Interviewer: Which surface of the target does this antibody Fv cover?

Designer: It covers a helix and the neighbouring strands of Rof, a transcriptional antiterminator from a Gammaproteobacteria bacterium. The patch mixes exposed hydrophobic side chains with acidic and basic ones. All the structures and binding outcomes we discuss are computed, and none is measured.

Interviewer: The target sequence is: MGSEYESIDCSTYSEYELAIIWRQRLRLRWRDEDDLDHLEIVRPMDLETLRGEEFLIAQTASKERLRVRLDHILQAITLPEEAPENHSERHQ

The starting heavy and light chains are: VH: DVQLQESGPSLVKPSQTLSLTCSVTGDSVRGMLSSWIRKFPGNRLEYMGFVYNPDITHYNPSLKSRISITRDTSKNQYYLDLNSVTTEDTATYYCANILRNYWGQGTLVTVSA VL: DIVLTQSPATLSVTPGNSVSLSCRASQSIDIDVHWYQQKSHESPRLLIKYASTLRSGIPSRFSGSGSGTDFTLSINSVETEDFGMYFCQQTYQRLPTFGGGTKLEIK

Co-folded model of the target and the binder:
Amino acid sequence: MGSEYESIDCSTYSEYELAIIWRQRLRLRWRDEDDLDHLEIVRPMDLETLRGEEFLIAQTASKERLRVRLDHILQAITLPEEAPENHSERHQ
Amino acid sequence: DVQLQESGPSLVKPSQTLSLTCSVTGDSVRGMLSSWIRKFPGNRLEYMGFVYNPDITHYNPSLKSRISITRDTSKNQYYLDLNSVTTEDTATYYCANILRNYWGQGTLVTVSA
Amino acid sequence: DIVLTQSPATLSVTPGNSVSLSCRASQSIDIDVHWYQQKSHESPRLLIKYASTLRSGIPSRFSGSGSGTDFTLSINSVETEDFGMYFCQQTYQRLPTFGGGTKLEIK
Repeated sequence: MGSEYESIDCSTYSEYELAIIWRQRLRLRWRDEDDLDHLEIVRPMDLETLRGEEFLIAQTASKERLRVRLDHILQAITLPEEAPENHSERHQ
Repeated sequence: DVQLQESGPSLVKPSQTLSLTCSVTGDSVRGMLSSWIRKFPGNRLEYMGFVYNPDITHYNPSLKSRISITRDTSKNQYYLDLNSVTTEDTATYYCANILRNYWGQGTLVTVSA
Repeated sequence: DIVLTQSPATLSVTPGNSVSLSCRASQSIDIDVHWYQQKSHESPRLLIKYASTLRSGIPSRFSGSGSGTDFTLSINSVETEDFGMYFCQQTYQRLPTFGGGTKLEIK
């Protein structure tokens, strides 16, 4: 039986929402069901609630779907935007 | 379950400030991106902007000089103030969190002399 | 700015027939397109996220496809409750924007 879900604080939840809306990448560290730690750069895509538990839906660099319960996330660091190597010469 | 409810005047005169309130129940306004969206008479939808913790805002550039979105976490409410309105601001106004798919029922505001 | 162009503006259909609604983006937006339904006197209802992911509780007669610039919402065997407005929305840019909408009406 998995551990009972503990709600995360409001400010952390809001940071995930913003990262999704702004298409930011996260360096995400989480612990899986086998108590193993993972570290990946992901694109957060959505937040999902199921039976009172909250999950981050993300896409890995290889475009695979990742679903992590929020209280199993050990660290999430928003990464700066990528340099514009795809060539737009416009300046904001 | 989460409910959003708009309130405020249905008629505003040109050059005045349009002020609306969104009352939130079933979740805390502190923990959500709190948005305003409007629908014009021609069915065009416009995302106006949002506020989130700790009162950081992001506004549609076309409205930037006229719009203010604020919140009061003790009342679990957030607000829209749109200054210097014209008849072009006549629309149905929704409070919403589009990521979580929460929408109020909408309130029609008419700007007319 | 990214412009979403929906076509047709109005689509008249007899219940039981199938339809496809188009949303075209002015630049590539990957799969960052979402579809909403709005019936008269109701708030928008999310049908599909990220071009093709059907939201839980939405009837399976709805489906979405596309990537890049061309996106399609399909309704297989339209039912009377399906009439209303349909909007696509992009979230590729910081400010979400909506297409102009397609009105689905009874023929």

Numbering runs sequentially along each chain, without an antibody scheme. How does the Fv sit at first?

Designer: The heavy-chain loops lie along the target's helix, from Cys10 through Glu17 to Trp22. The light chain reaches target Trp22 too, along with Arg23, Arg43, Met45 and Asp46 on the strands.

Interviewer: What happens with heavy-chain p.Gly31Ile/p.His58Glu?

Designer: Predicted binding is improved, and both changes are kept. In CDR-H1, Gly31 only grazes the target's helix, while His58 in CDR-H2 rests against target Trp22. Neither replacement holds a steady contact, but the Fv shifts. Heavy-chain Tyr52 gains hydrogen bonds to target Glu17 and the Ser14 backbone, as heavy-chain Leu33 and Phe50 lose some packing. The benefit may come from that repositioning, and neither change can be credited alone.

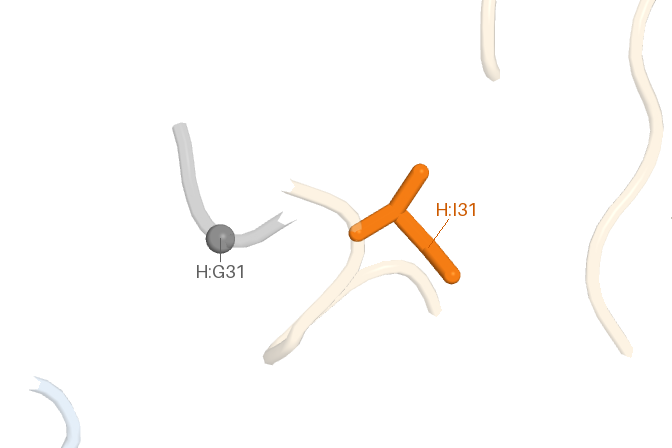
Heavy-chain p.Gly31Ile is shown with the old binder laid onto the new pose, the old side chain gray and the new orange, while target residues, blue in close-ups, are too distant to draw. Here and below, any dashes link polar atoms that lie close in one sampled model; the text follows the consensus of the predictions, so the two can differ.

Interviewer: On that background, what about heavy-chain p.Tyr52Ile with light-chain p.Asp32Lys?

Designer: Predicted binding is greatly reduced, and no reliable pose emerges. Heavy-chain Tyr52 hydrogen-bonds to target Ser14 and Glu17, which an isoleucine side chain cannot do. Light-chain Asp32, in CDR-L1, forms salt bridges with target Arg23 and Arg43, which would probably repel lysine. Either change could be responsible, and neither is kept.

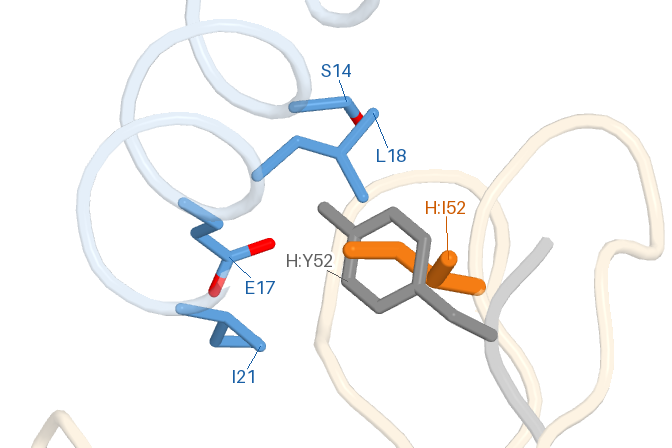
Heavy-chain p.Tyr52Ile is shown with target Ser14, Glu17, Leu18 and Ile21.

Interviewer: How does light-chain p.Tyr92Gly fare?

Designer: It reduces predicted binding, so tyrosine stays. This CDR-L3 ring lies against target Arg23, whereas glycine offers a backbone hydrogen bond. Among other rearrangements, light-chain Asp30 trades its salt bridge with target Arg23 for one with Lys63. The new contacts apparently do not make up for the lost ring.

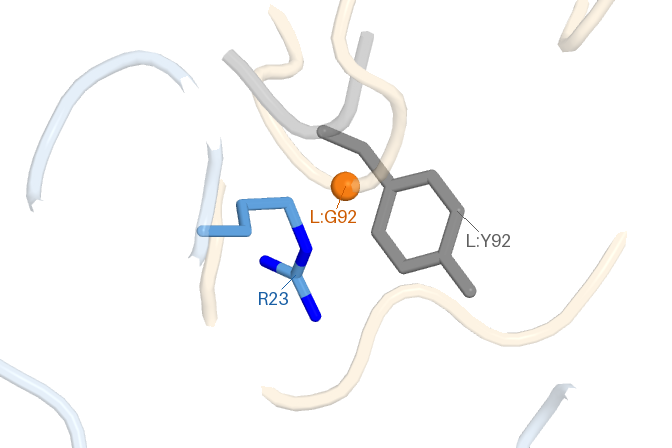
Light-chain p.Tyr92Gly appears beside target Arg23.

Interviewer: And heavy-chain p.Arg30His?

Designer: Predicted binding is essentially unchanged. In CDR-H1, Arg30 hydrogen-bonds to target Ser7 and the Ile8 backbone, leans on Tyr13 and pairs with Glu54. Histidine merely brushes target Tyr13 and Glu17, although heavy-chain Leu99 gains packing against target Ile20. The arginine stays, but its contacts may be worth less than they appear.

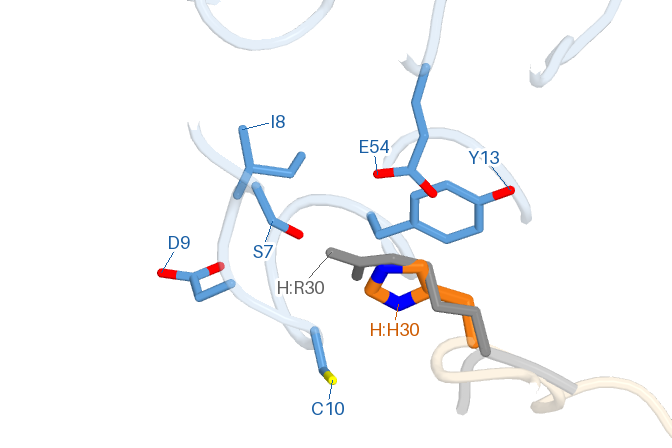
Heavy-chain p.Arg30His is drawn with target Ser7, Ile8, Asp9, Cys10, Tyr13 and Glu54.

Interviewer: What comes of heavy-chain p.Arg30Gly with light-chain p.Thr91Asp?

Designer: This design has sharply reduced predicted binding and is dropped. Glycine loses the arginine's contacts, the pose moves, and light-chain Asp30 loses its salt bridge to target Arg23. At light-chain position 91 in CDR-L3, both threonine and aspartate only skim that arginine. Since histidine is tolerated at heavy-chain 30, the missing arginine contacts seem an incomplete explanation. Glycine's flexibility or the added charge may contribute.

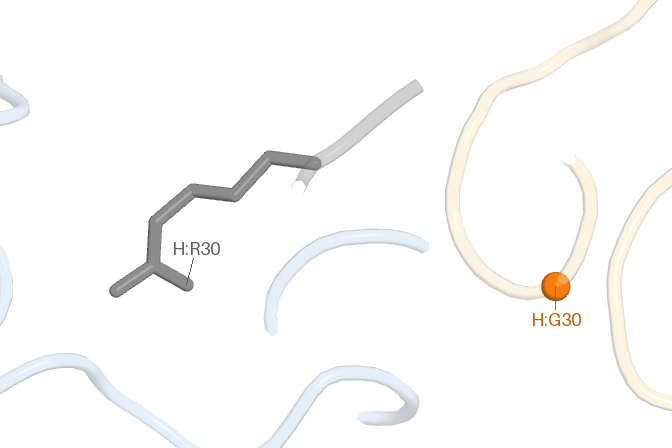
Heavy-chain p.Gly30 replaces arginine in this view of p.Arg30Gly, with the old binder laid onto the new pose and no target residue within drawing range.

Interviewer: What about heavy-chain p.Tyr52Trp with light-chain p.Tyr50Met?

Designer: Predicted binding is greatly reduced, so both tyrosines stay. In a shifted pose, tryptophan still touches target Ser14 and Leu18 but lacks the tyrosine's hydrogen bonds. In CDR-L2, methionine keeps the packing against target Met45 but loses the hydrogen bond to its backbone. Packing alone may be insufficient at one or both sites.

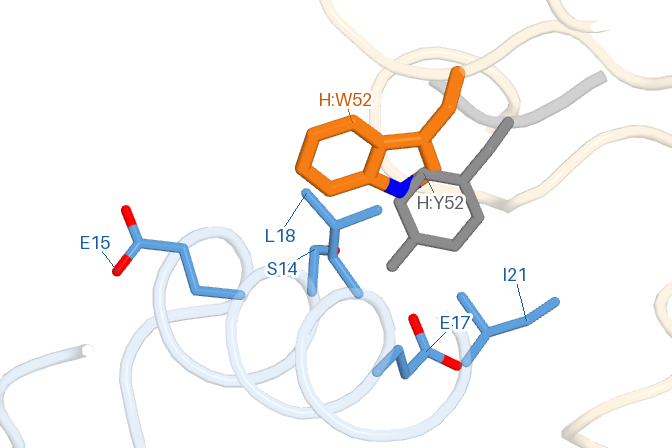
Heavy-chain p.Tyr52Trp appears with target Ser14, Glu15, Glu17, Leu18 and Ile21.

Interviewer: How does heavy-chain p.Ile56Met/p.Leu99Asp compare?

Designer: It strongly reduces predicted binding and is set aside. Ile56 in CDR-H2 nestles against target Leu18 and Trp22, while methionine hardly reaches Leu18. Leu99 in CDR-H3 lies against target Glu17 and Ile21, and aspartate there puts a negative charge close to that glutamate. Repulsion and lost hydrophobic contact are both plausible causes.

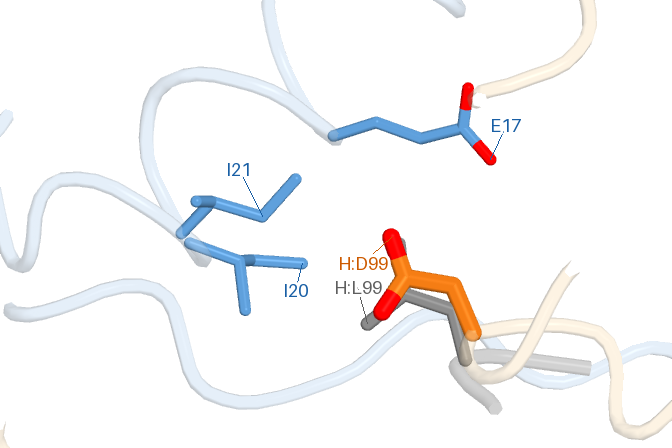
Heavy-chain p.Leu99Asp is shown with target Glu17, Ile20 and Ile21.

Interviewer: What does light-chain p.Thr91Gln do?

Designer: Predicted binding is reduced, and threonine is retained. Glutamine grazes target Ile21 as well as Arg23, and heavy-chain Phe50 gains contact with target Trp22. These contacts do not explain the decline.

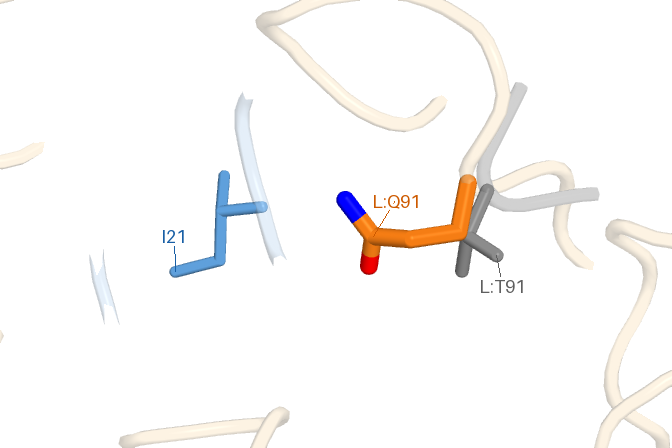
Light-chain p.Thr91Gln is drawn beside target Ile21.

Interviewer: And heavy-chain p.Arg100Thr with light-chain p.Tyr50Phe?

Designer: Together they greatly reduce predicted binding, so neither is adopted. Arg100 in CDR-H3 lightly touches target Tyr13 and Thr49, and threonine has no lasting contact. Phenylalanine lacks the hydroxyl that bonds to the target's Met45 backbone, and it settles against target Ile20 instead. The Fv moves, and heavy-chain Tyr52 loses contacts with target Ser14. The hydroxyl may help position the Fv, but this pair cannot isolate that.

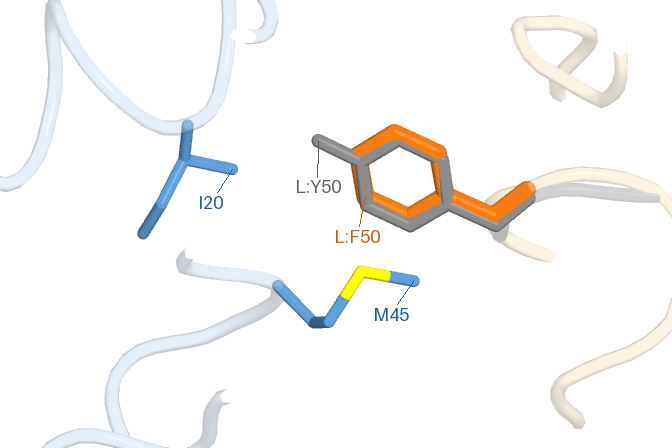
Light-chain p.Tyr50Phe appears with target Ile20 and Met45, with the old binder laid onto the new pose.

Interviewer: What happens with heavy-chain p.Tyr52Asn?

Designer: Predicted binding is improved, making this the best design so far. Asparagine keeps a hydrogen bond to target Glu17 while giving up the tyrosine's other contacts. Heavy-chain Phe50 now meets target Leu18 and Trp22, and heavy-chain Glu58 hydrogen-bonds to that tryptophan. A smaller polar residue may let the rest of CDR-H2 settle against the helix.

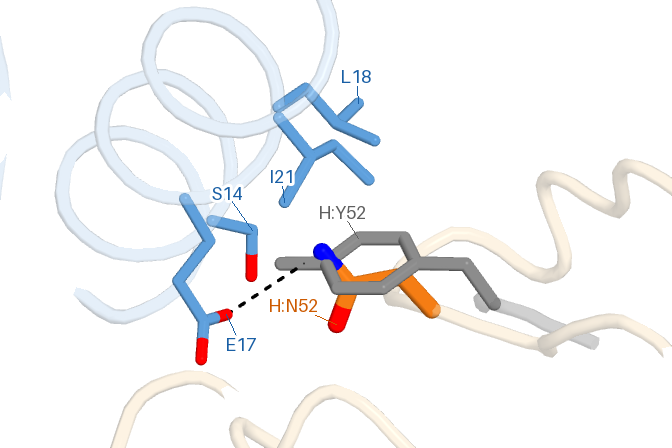
Heavy-chain p.Tyr52Asn is shown with target Ser14, Glu17, Leu18 and Ile21.

Interviewer: With that carried forward, what about heavy-chain p.Arg100Glu?

Designer: Predicted binding is severely reduced, and arginine stays. In the best design so far it hydrogen-bonds to target Tyr13, whereas the glutamate design cannot be placed with confidence. The target's Glu54 lies nearby, so reversing the charge probably introduces repulsion.

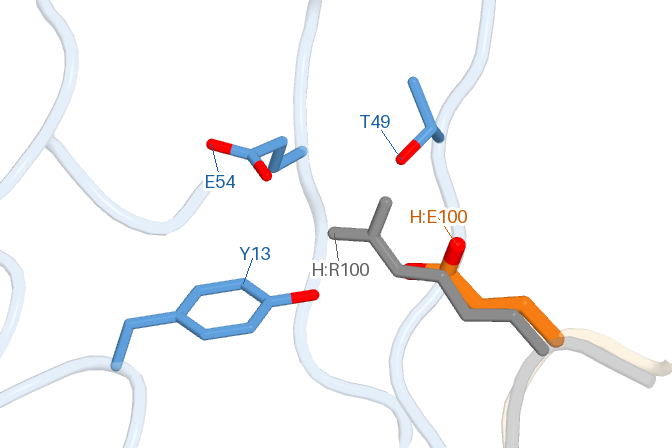
Heavy-chain p.Arg100Glu is laid onto the earlier design's pose, beside target Tyr13, Thr49 and Glu54.

Interviewer: How about heavy-chain p.Ile31Leu?

Designer: That leaves predicted binding about the same. Isoleucine by now rests against target Cys10, and leucine has no steady partner, suggesting that this contact contributes little. Isoleucine remains.

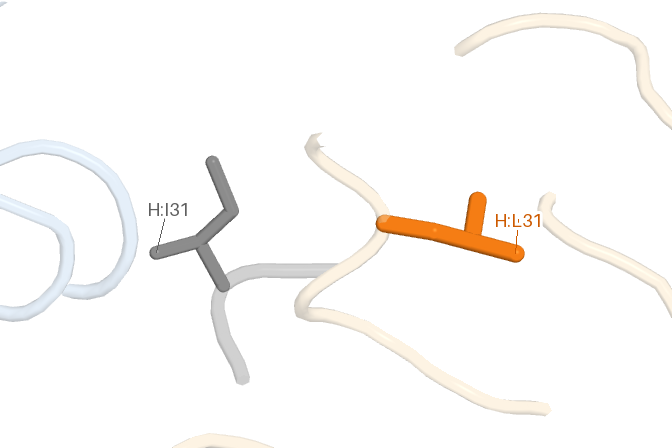
Heavy-chain p.Ile31Leu is shown with the old binder laid onto the new pose and no target residue near enough to draw.

Interviewer: What is the result of light-chain p.Asp32Val/p.Tyr50Asp?

Designer: A large reduction in predicted binding rules the pair out. Valine cannot form the salt bridges to target Arg23 and Arg43, and aspartate scarcely reaches target Met45, losing the tyrosine's packing and hydrogen bond. The salt bridges from light-chain Asp30 to target Arg23 and from light-chain Lys49 to target Asp46 also disappear. A new backbone hydrogen bond from light-chain Tyr92 to target Arg23 seems too little compensation.

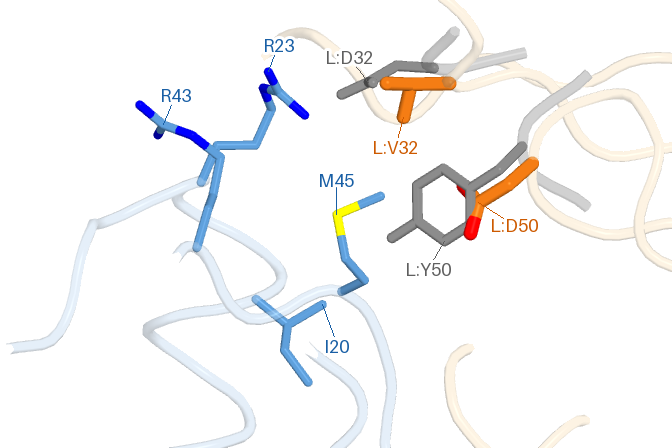
Light-chain p.Asp32Val/p.Tyr50Asp appears with target Ile20, Arg23, Arg43 and Met45.

Interviewer: And heavy-chain p.Leu99Ile?

Designer: Predicted binding is effectively unchanged, so leucine stays. Isoleucine keeps the packing against target Glu17 and Ile20 but loses Ile21. Meanwhile, heavy-chain Asn52 and Asn97 gain hydrogen bonds to target Ser14 and Glu17, respectively. Either branched hydrophobic residue seems to suit this spot.

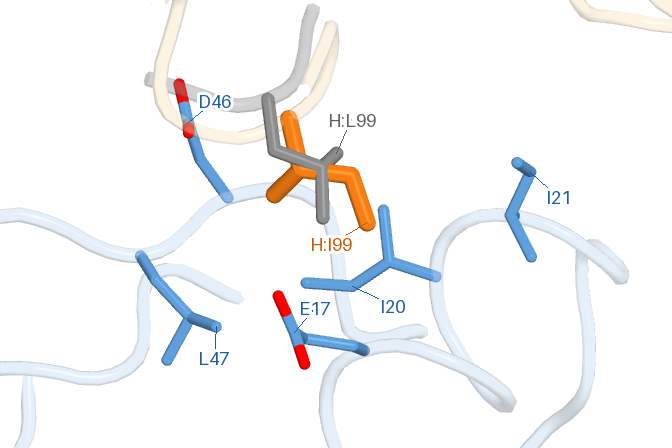
Heavy-chain p.Leu99Ile is drawn with target Glu17, Ile20, Ile21, Asp46 and Leu47.

Interviewer: What about heavy-chain p.Phe50Asn with light-chain p.Tyr50Thr?

Designer: Predicted binding is much reduced, with no dependable pose, and both changes are discarded. Heavy-chain Phe50 covers target Leu18, Ile21 and Trp22, while light-chain Tyr50 engages target Met45. Small polar side chains probably cannot replace these rings against hydrophobic surfaces, though their separate costs are unknown.

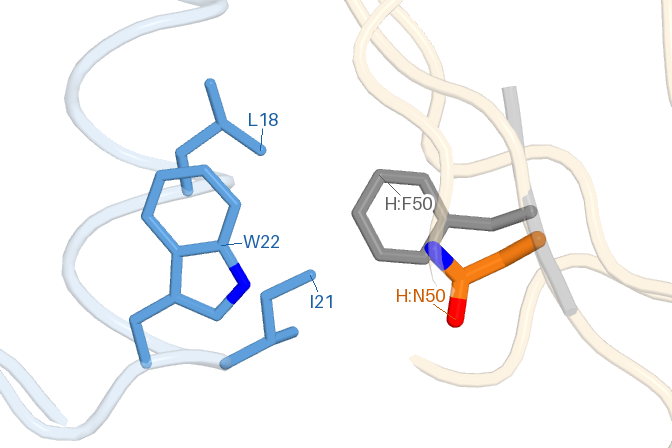
Heavy-chain p.Phe50Asn is laid onto the earlier design's pose, with target Leu18, Ile21 and Trp22.

Interviewer: How does heavy-chain p.Arg100Gly with light-chain p.Arg94Ser fare?

Designer: It reduces predicted binding, so both arginines remain. Glycine loses the hydrogen bond to target Tyr13. In CDR-L3, Arg94 lies against target Trp22, whereas serine only brushes it and Ile21. Heavy-chain packing also rearranges, with gains and losses. The reach of either long side chain may matter.

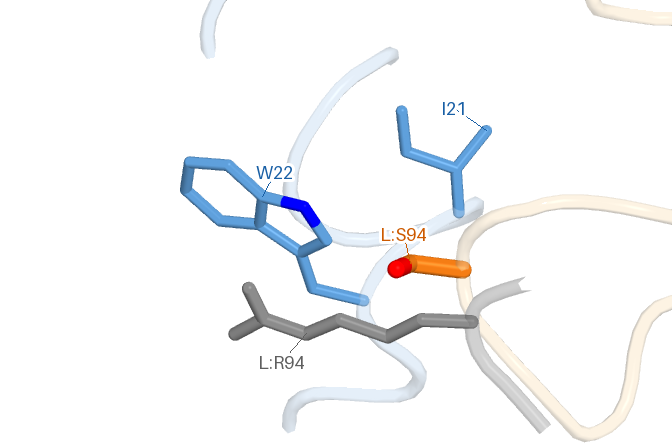
Light-chain p.Arg94Ser appears beside target Ile21 and Trp22.

Interviewer: What happens with heavy-chain p.Ser28Thr/p.Ile98Leu?

Designer: Predicted binding is improved, and both changes are kept. In CDR-H1, threonine just reaches target Thr49, where serine has no stable contact. Neither residue at position 98 in CDR-H3 steadily touches the target. Heavy-chain Arg100 gains packing against target Glu48, while heavy-chain Leu33 and Phe50 lose contact with target Ile21 and Trp22, respectively. The loops may adjust subtly, but the contacts give no clear explanation.

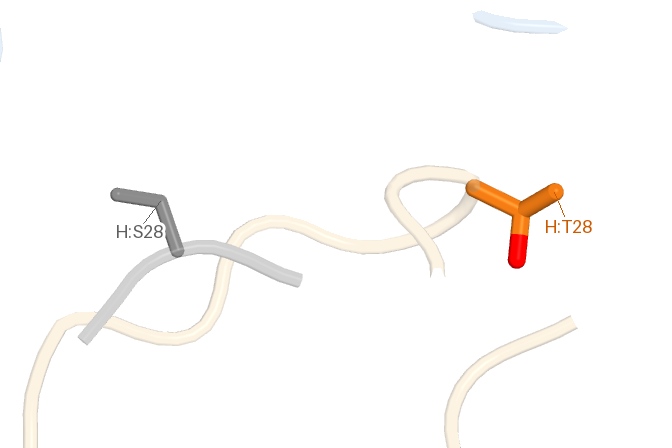
Heavy-chain p.Ser28Thr is shown with the old binder laid onto the new pose and no target residue close enough to include.

Interviewer: Which design is best overall?

Designer: It carries heavy-chain p.Ser28Thr/p.Gly31Ile/p.Tyr52Asn/p.His58Glu/p.Ile98Leu with the original light chain. Its predicted binding is greatly improved over the start, and its interface is modelled with confidence.

Its sequences are: VH: DVQLQESGPSLVKPSQTLSLTCSVTGDTVRIMLSSWIRKFPGNRLEYMGFVNNPDITEYNPSLKSRISITRDTSKNQYYLDLNSVTTEDTATYYCANLLRNYWGQGTLVTVSA VL: DIVLTQSPATLSVTPGNSVSLSCRASQSIDIDVHWYQQKSHESPRLLIKYASTLRSGIPSRFSGSGSGTDFTLSINSVETEDFGMYFCQQTYQRLPTFGGGTKLEIK

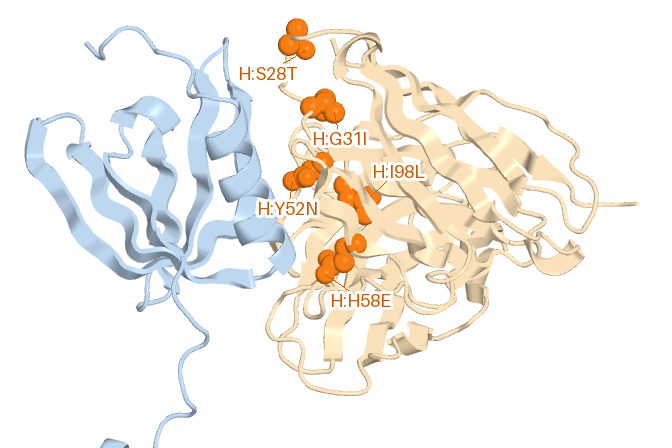
The whole final complex has the target in pale blue, the binder in pale orange, and the side chains that differ from the start as orange spheres.

Interviewer: So what does this target want from a binder?

Designer: On the light chain, the predictions favor acidic Asp30 and Asp32 facing the target's Arg23 and Arg43 patch, and Lys49 facing target Asp46. They also favor light-chain Tyr50, with ring and hydroxyl at target Met45, light-chain Tyr92 against target Arg23, and light-chain Arg94 against target Trp22. Of these, only Tyr92 is changed in isolation.

On the heavy chain, they favor hydrophobic residues at 50, 56 and 99 along the target's helix, and Arg100 reaching target Tyr13 and Leu47 through Thr49. Small, polar asparagine is preferred at heavy-chain 52, perhaps for how its neighbours fit, since it has no steady contact in the final complex. Heavy-chain 30 tolerates histidine, and 31 and 99 accept either leucine or isoleucine.

The predictions argue against glutamate at heavy-chain 100, glutamine at light-chain 91 and glycine at light-chain 92. Less certainly, because the changes come in pairs, they disfavor an acid at heavy-chain 99, losing the acid at light-chain 32, and removing the aromatic ring at position 50 of either chain.